Side-chain replacements in a minibinder against the ferric uptake regulation protein

The binder covers a largely helical surface of the ferric uptake regulation protein from Pseudomonadota, where tyrosines and prolines lie among charged side chains. All structures and outcomes described here come from computation, and none has been measured experimentally.

Target sequence: MPKTNVITPFKKASHAHQQCSDAALSVAEDTCNSRGVRLTKLRRRVLELVWSSHEPVKAYDILDILRDEHSGSAPPTVYRALEFLQEEGMVHKIESLNAYVGCGAPDHNYASQFLICQSCGAVAEMNDTEIRNLIANKAAGMGFKIDKEIIEVKGICSQCSDKPG

Starting binder, 88 residues: GVSLEEILEYFDWLFRYIDEFQPEEFRRMLREVDRFLRRHLRRYYRDFEEIRREFERLVRRGASRDELRRFLRRRFRELLRRIRRDHQ

Backbone model:
Amino acid sequence: MPKTNVITPFKKASHAHQQCSDAALSVAEDTCNSRGVRLTKLRRRVLELVWSSHEPVKAYDILDILRDEHSGSAPPTVYRALEFLQEEGMVHKIESLNAYVGCGAPDHNYASQFLICQSCGAVAEMNDTEIRNLIANKAAGMGFKIDKEIIEVKGICSQCSDKPG
Amino acid sequence: GVSLEEILEYFDWLFRYIDEFQPEEFRRMLREVDRFLRRHLRRYYRDFEEIRREFERLVRRGASRDELRRFLRRRFRELLRRIRRDHQ
């Protein structure tokens, strides 16, 4: 069976989030430099906050943290930073949760598929071409032109399903 | 002081937010608007308090998501027009 294109697997709570955040920030800095866009101090901090959590992060949670650091922060500031990061492929919005996760592969052009654990809130990111092609082929057979594709699947992760009741 | 440009940017965010979010998120949004007005635009706080009270009445009456969204958009447009007029 071909390997699924898992980009960000489910992570344990004991996962070293600082190492993942540091790696993601380094990639983001290199990517922004190569694209000629600015990863401002605020944009960098927002990305760091998104990667620091094993759960999807809501914009208002980011705002609360930034206000403890910079008392003048307001919702437009955070939303503009998230829009930039999403546009540059550094974060994904999980539409059903109205929350954000870090993007494990910032340079791909394809919509990702997300598995969402309803027990612990963990999210895994996949970029499976077989799933994408199947949807595209079925849509084409119906004469449907796909504009936006959002694939979010809710369930229970292995960590939560292994726990006795 | 807050500039007219900053006010317009805040309201641009607010209108996008009203269009995108669920009714349960509207109360957090209203708390953020309360904070912004108290900090920067105190003279309009009474107008906002009336908007908030009317919103809560609509929620208690079972107003739909679309009714709540239309109400907020209309009232905040009215508030913004007054603010723009006063800043000229």

In the starting model, the binder's first helix lays Y10, W13 and Y17 over a patch formed by target Y60, P75, P76 and Y79. Its second helix reaches target D64, R67 and N98. Each design is made from, and compared with, the best design so far.

Design 1. The replacement is E32K, in the binder's second helix, where the glutamate rests against target Y60 and P75 and forms a salt bridge with target R67. Carrying E32K, the binder is probably much weaker than the starting design. The model cannot place it reliably on the target. A likely reason is that lysine turns the attraction to R67 into repulsion, where binder R28 and R35 already crowd in positive charge.

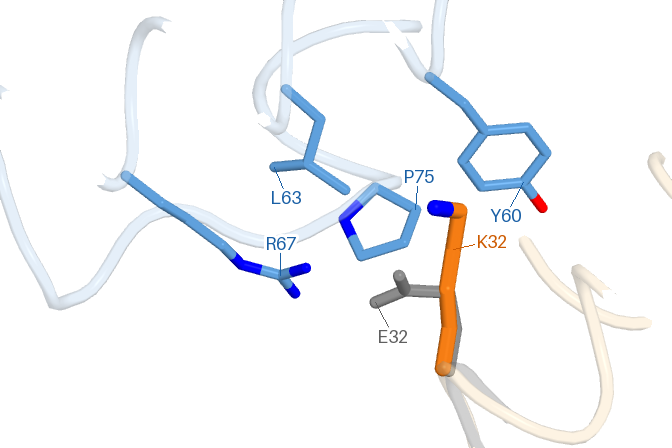
E32K, overlaid on the earlier pose near target Y60, L63, R67 and P75, with the old side chain gray, the new one orange and target residues blue. Dashes in these pictures mark polar contacts in a single prediction; the text counts only contacts that most of the models share.

Design 2. E32L puts a hydrophobic side chain in place of the same glutamate, the partner of target R67. Predicted affinity is sharply down, and no dependable bound arrangement emerges. Leucine could in principle lie against target Y60 and P75 but offers R67 no polar partner, which suggests that nonpolar contact is insufficient here.

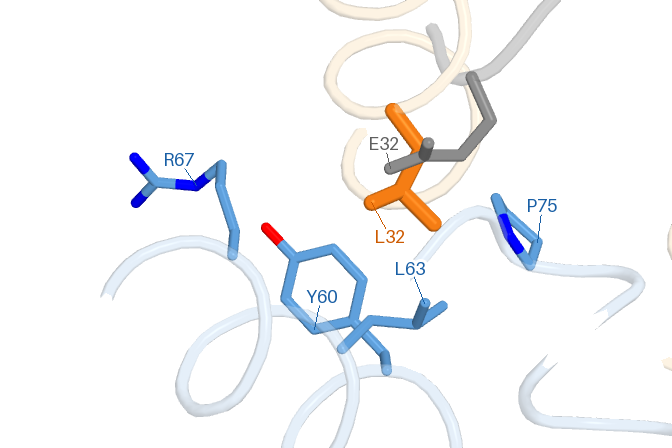
E32L beside target Y60, L63, R67 and P75.

Design 3. E25K/E32S alters the second helix at E25, which hydrogen-bonds to target N98, and at E32, which pairs with target R67. When these replacements are introduced, predicted binding is greatly weakened. The binder's position becomes uncertain. Losing both acids from an arginine-rich helix plausibly suits this surface poorly, but their separate effects cannot be resolved.

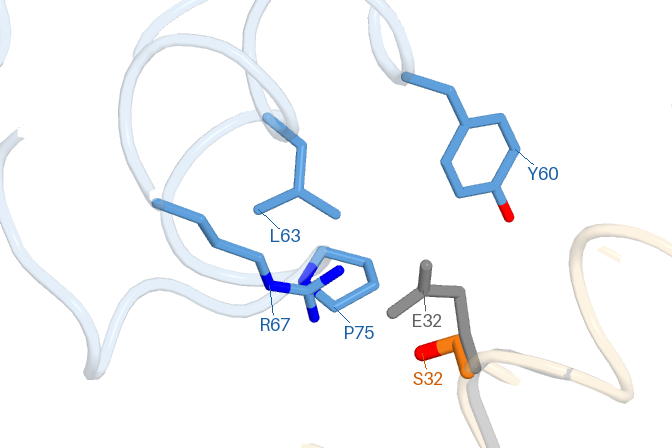
E32S, overlaid on the earlier pose near target Y60, L63, R67 and P75.

Design 4. M29F changes a methionine of the second helix that only grazes target Y60. Under M29F, the computed affinity moves downward, and the binding mode is left in doubt. A rigid ring may fit poorly where a flexible chain was tolerated, though there are no reliable contacts to confirm this.

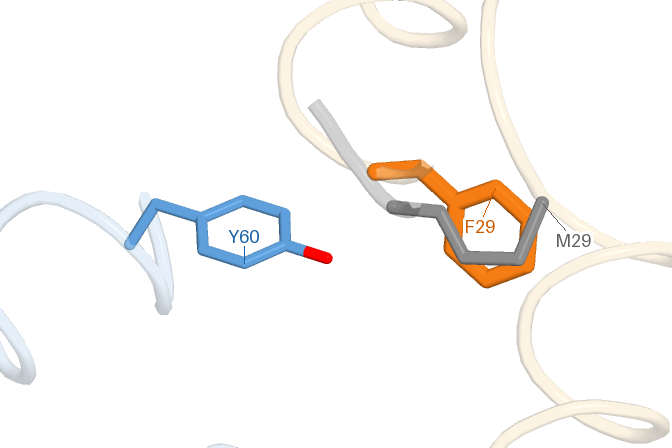
M29F beside target Y60.

Design 5. E25Q converts the glutamate that hydrogen-bonds to target N98 into its neutral amide. With E25Q, the binder is expected to be far weaker than the best design so far, and it finds no well-defined placement. Glutamine has nearly the same shape and can still hydrogen-bond, so the negative charge probably matters, perhaps because target K58 is nearby.

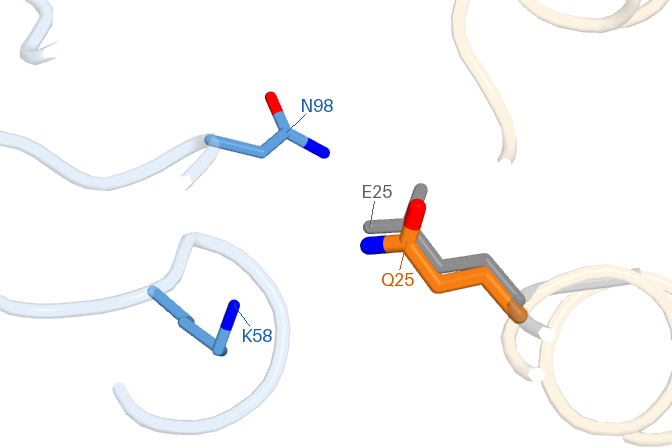
E25Q, overlaid on the earlier pose near target K58 and N98.

Design 6. Q22S/R69V changes the loop after the binder's first helix and a position in its fourth helix, neither in sustained contact with the target. Predicted affinity is up, and both replacements are carried forward. The new residues also stay clear of the target, while binder E32 loses its contact with target Y60. The contacts do not explain the gain, and neither replacement can be credited alone.

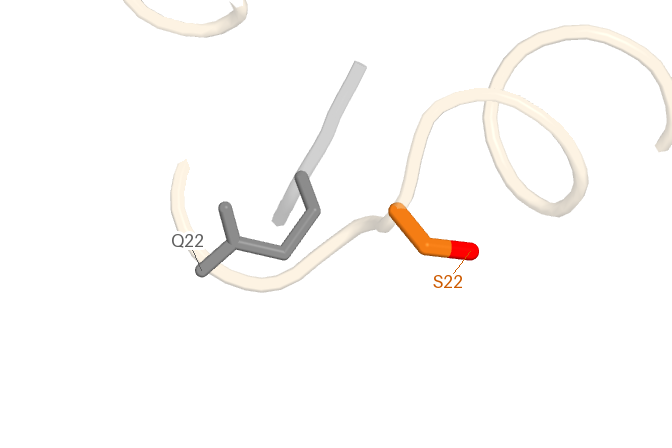
Q22S, with no target residue close enough to draw.

Design 7. E25Y replaces a glutamate that, in the best design so far, forms a salt bridge with target K58 as well as its hydrogen bond to N98. When tyrosine is introduced, modelled binding is severely weakened. No trustworthy complex is obtained. Like glutamine, tyrosine can hydrogen-bond but is uncharged, which again points to a need for an acid.

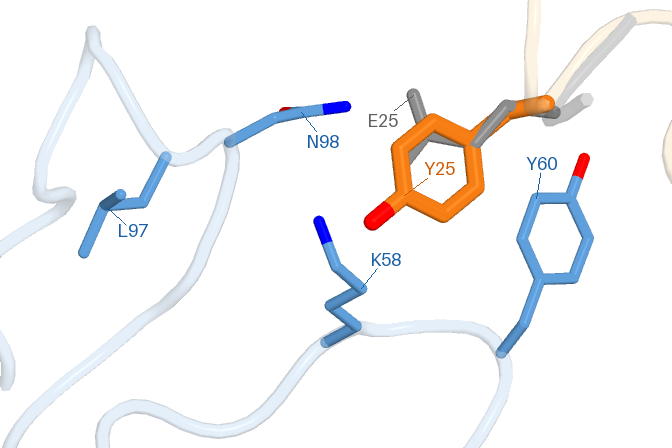
E25Y, overlaid on the earlier pose near target K58, Y60, L97 and N98.

Design 8. L37I exchanges isomers at a position in the second helix that has no lasting target contact. Under L37I, the predicted affinity hardly moves, and leucine is retained. Isoleucine likewise stays off the target and presumably serves the fold about as well.

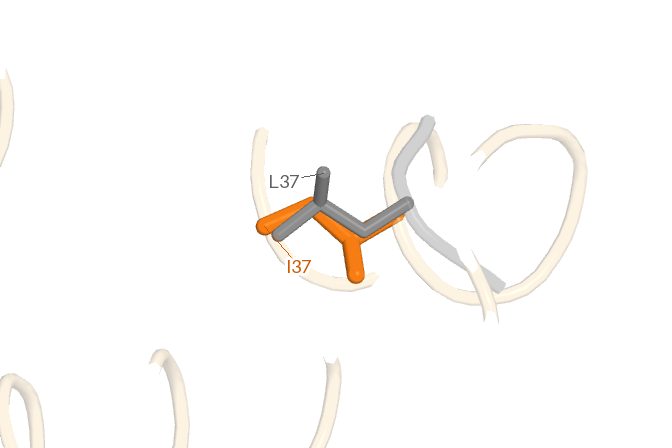
L37I, with no target residue in drawing range.

Design 9. F21H alters a binder loop residue whose ring lies against target Y60. Carrying F21H, the binder probably binds much like the best design so far, which keeps phenylalanine. The histidine rests on target N98 instead. Binder Y17 and E32 pick up contact with Y60, and binder R39 hydrogen-bonds to the backbone of target S71, while the salt bridges from binder E20 to target K93 and binder E25 to target K58 disappear. These gains and losses may roughly cancel.

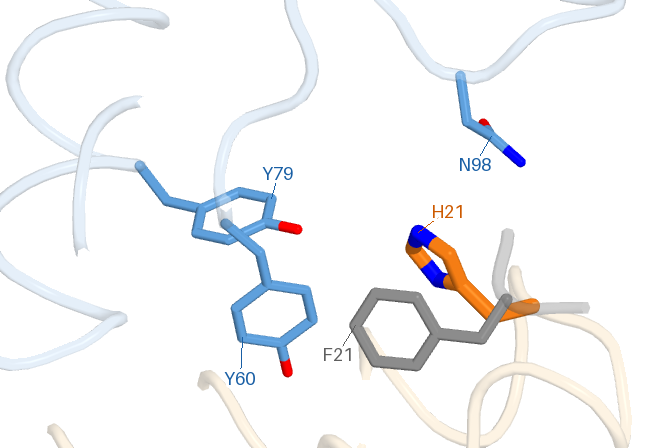
F21H among target Y60, Y79 and N98.

Design 10. E20T lies at the end of the first helix, where the glutamate forms a salt bridge with target K93, sits close to the like-charged target E95 and hydrogen-bonds through its backbone to target N98. Computed affinity is up, and E20T joins the best design so far. Threonine keeps the backbone hydrogen bond and sheds both charge interactions. Relief of the repulsion from E95 may outweigh the lost salt bridge.

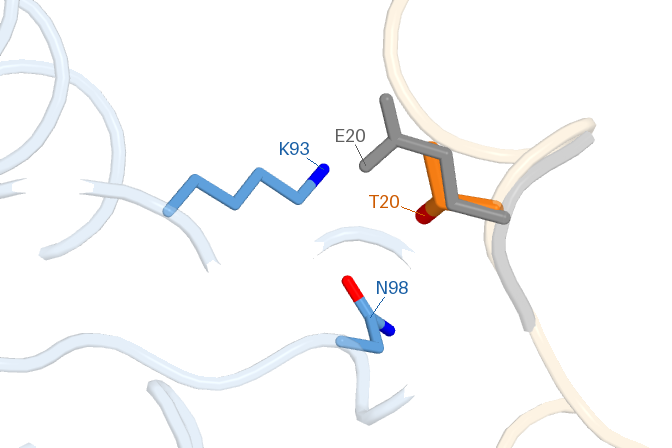
E20T near target K93 and N98.

Design 11. E9I/E32Y removes the salt bridges from binder E9, in the first helix, to target R80 and from binder E32, which also touches target P75, to target R67. When the pair is introduced, predicted binding is weakened. I9 lies on target P76, while Y32 rests against target L63 and P75 and hydrogen-bonds to both the side chain and backbone of target D64. Binder Y10, Y17 and E25 also gain contacts. These additions apparently fail to repay the lost charge pairing, although the cost cannot be assigned to either replacement.

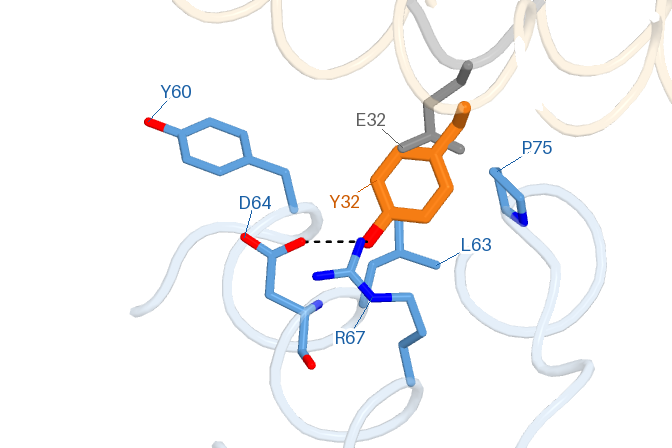
E32Y among target Y60, L63, D64, R67 and P75.

Design 12. F26L shrinks a hydrophobic residue of the second helix that makes no persistent contact with the target. Under F26L, the modelled affinity moves upward, and the replacement is kept. Leucine does not engage the target either, but binder Y17 gains a hydrogen bond to target E83 and binder F21 settles against target Y79. The smaller side chain may let these neighbouring aromatic residues seat better.

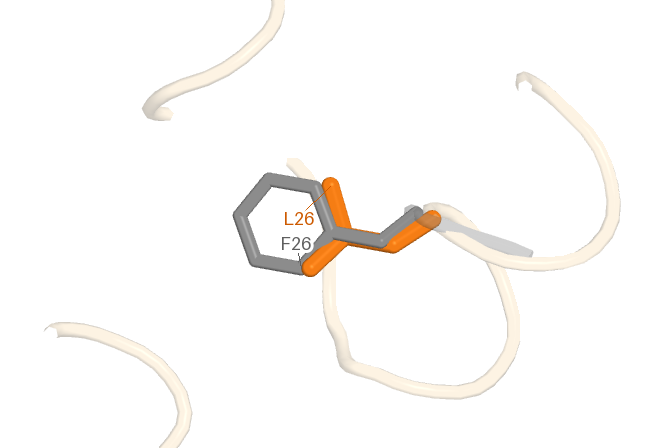
F26L, with no target residue near enough to show.

Design 13. E32V places a short, branched side chain where glutamate now touches target L63 and P75 and pairs with R67. Carrying E32V, the binder is probably far weaker than the best design so far. Its placement on the target is unresolved. As with leucine, the likely cause is that R67 loses its partner, and valine is also less favorable in a helix.

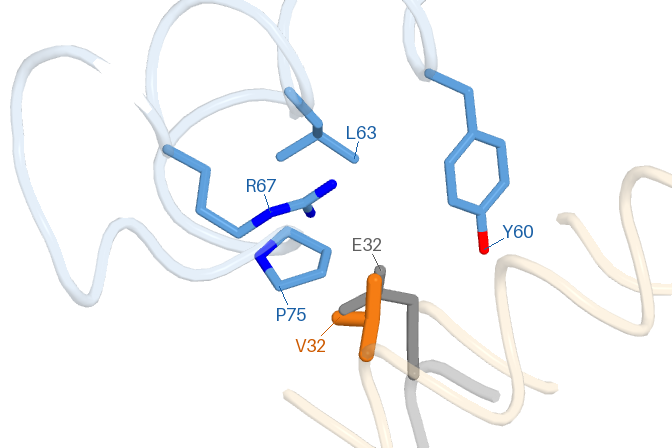
E32V beside target Y60, L63, R67 and P75.

Design 14. E32Q/R35V changes adjacent turns of the second helix, where E32 forms the salt bridge with target R67 and R35 lies against that arginine despite their like charges. Predicted affinity is steeply down, with no reliable model of the complex. Any relief of repulsion at position 35 evidently fails to compensate. The result fits a need for an acid at position 32, though R35V may contribute.

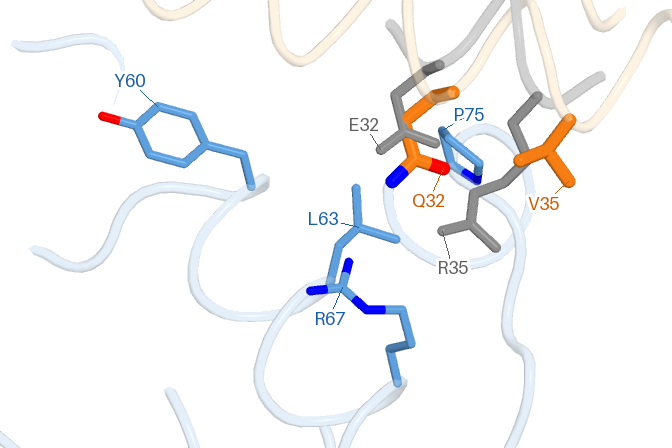
E32Q/R35V with target Y60, L63, R67 and P75.

Design 15. I7V trims a residue of the first helix that does not consistently touch the target. When I7V is introduced, predicted binding is left essentially unchanged, and isoleucine stays. Valine also lies off the interface, where this small loss of bulk seems tolerated.

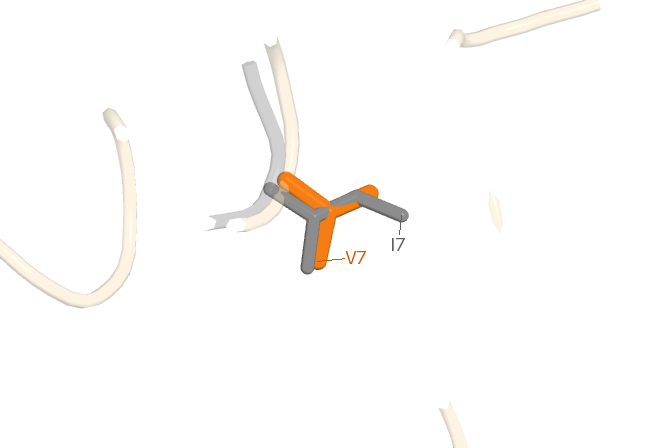
I7V, with no target residue close enough to draw.

Design 16. H87F changes a residue at the end of the fourth helix that lacks regular target contact. Under H87F, the expected affinity stays about level, and the replacement is not adopted. The phenylalanine finds no partner on the target, which probably explains the indifference.

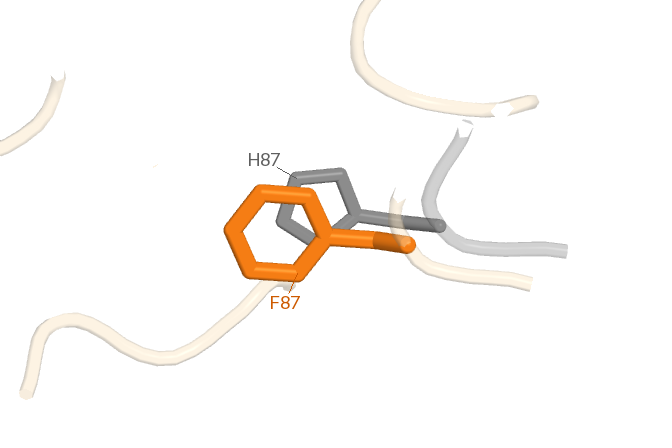
H87F, with no target residue in drawing range.

Design 17. E49L removes an acid from the third helix, away from the interface. With E49L, the binder is probably no different from the best design so far, which retains glutamate. Leucine forms no stable target contact, suggesting that the value of an acid depends on its location more than on the binder's net charge.

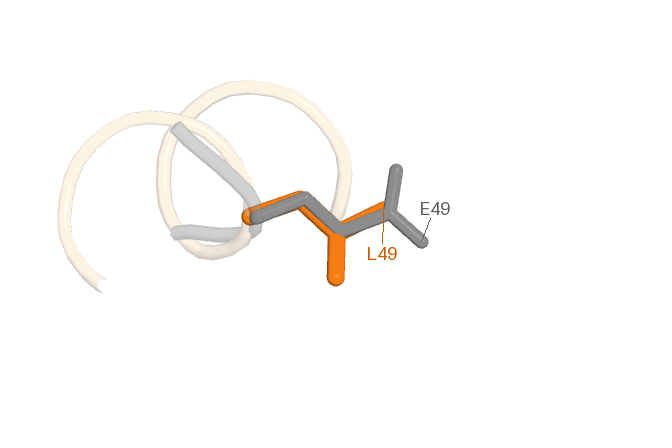
E49L, with no target residue near enough to show.

Design 18. F48Y/V59A adds a hydroxyl at one site in the third helix and removes bulk at another, neither of which holds a contact with the target. Computed affinity is essentially flat, and the pair is not carried forward. Both new residues remain off the interface, consistent with this helix acting mainly as scaffold.

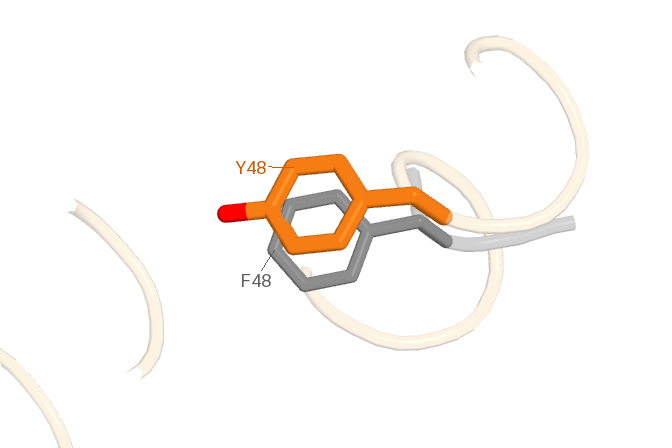
F48Y, with no target residue close enough to draw.

The best design overall is design 12, which carries E20T/Q22S/F26L/R69V. It is predicted to bind far better than the starting design, and its interface is modelled with confidence.

Final binder: GVSLEEILEYFDWLFRYIDTFSPEELRRMLREVDRFLRRHLRRYYRDFEEIRREFERLVRRGASRDELVRFLRRRFRELLRRIRRDHQ

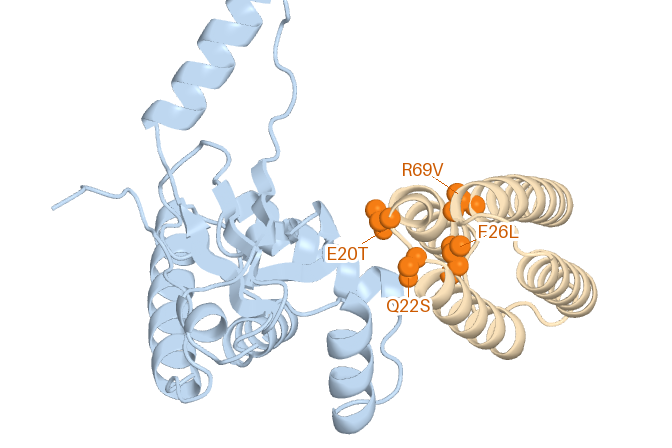
The final complex, with the target pale blue, the binder pale orange and the side chains that differ from the start as orange spheres.

The predictions favor a binder that covers target Y60, P75, P76 and Y79 with aromatic side chains, here Y10, W13, Y17 and F21, although histidine is tolerated at position 21. Around this patch, binder R16 and Y17 engage target E83, and binder R28 pairs with target D64. The clearest preference is for glutamate at binder position 25, facing target K58 and N98, and at position 32, facing target R67.

The predictions also favor neutral threonine over glutamate at position 20, between oppositely charged target residues, and leucine over phenylalanine at position 26. S22 and V69 are supported only as a pair. Best avoided are a phenylalanine at position 29 and any loss of the acids at positions 25 and 32, since every design that gives up either one is predicted to bind more weakly.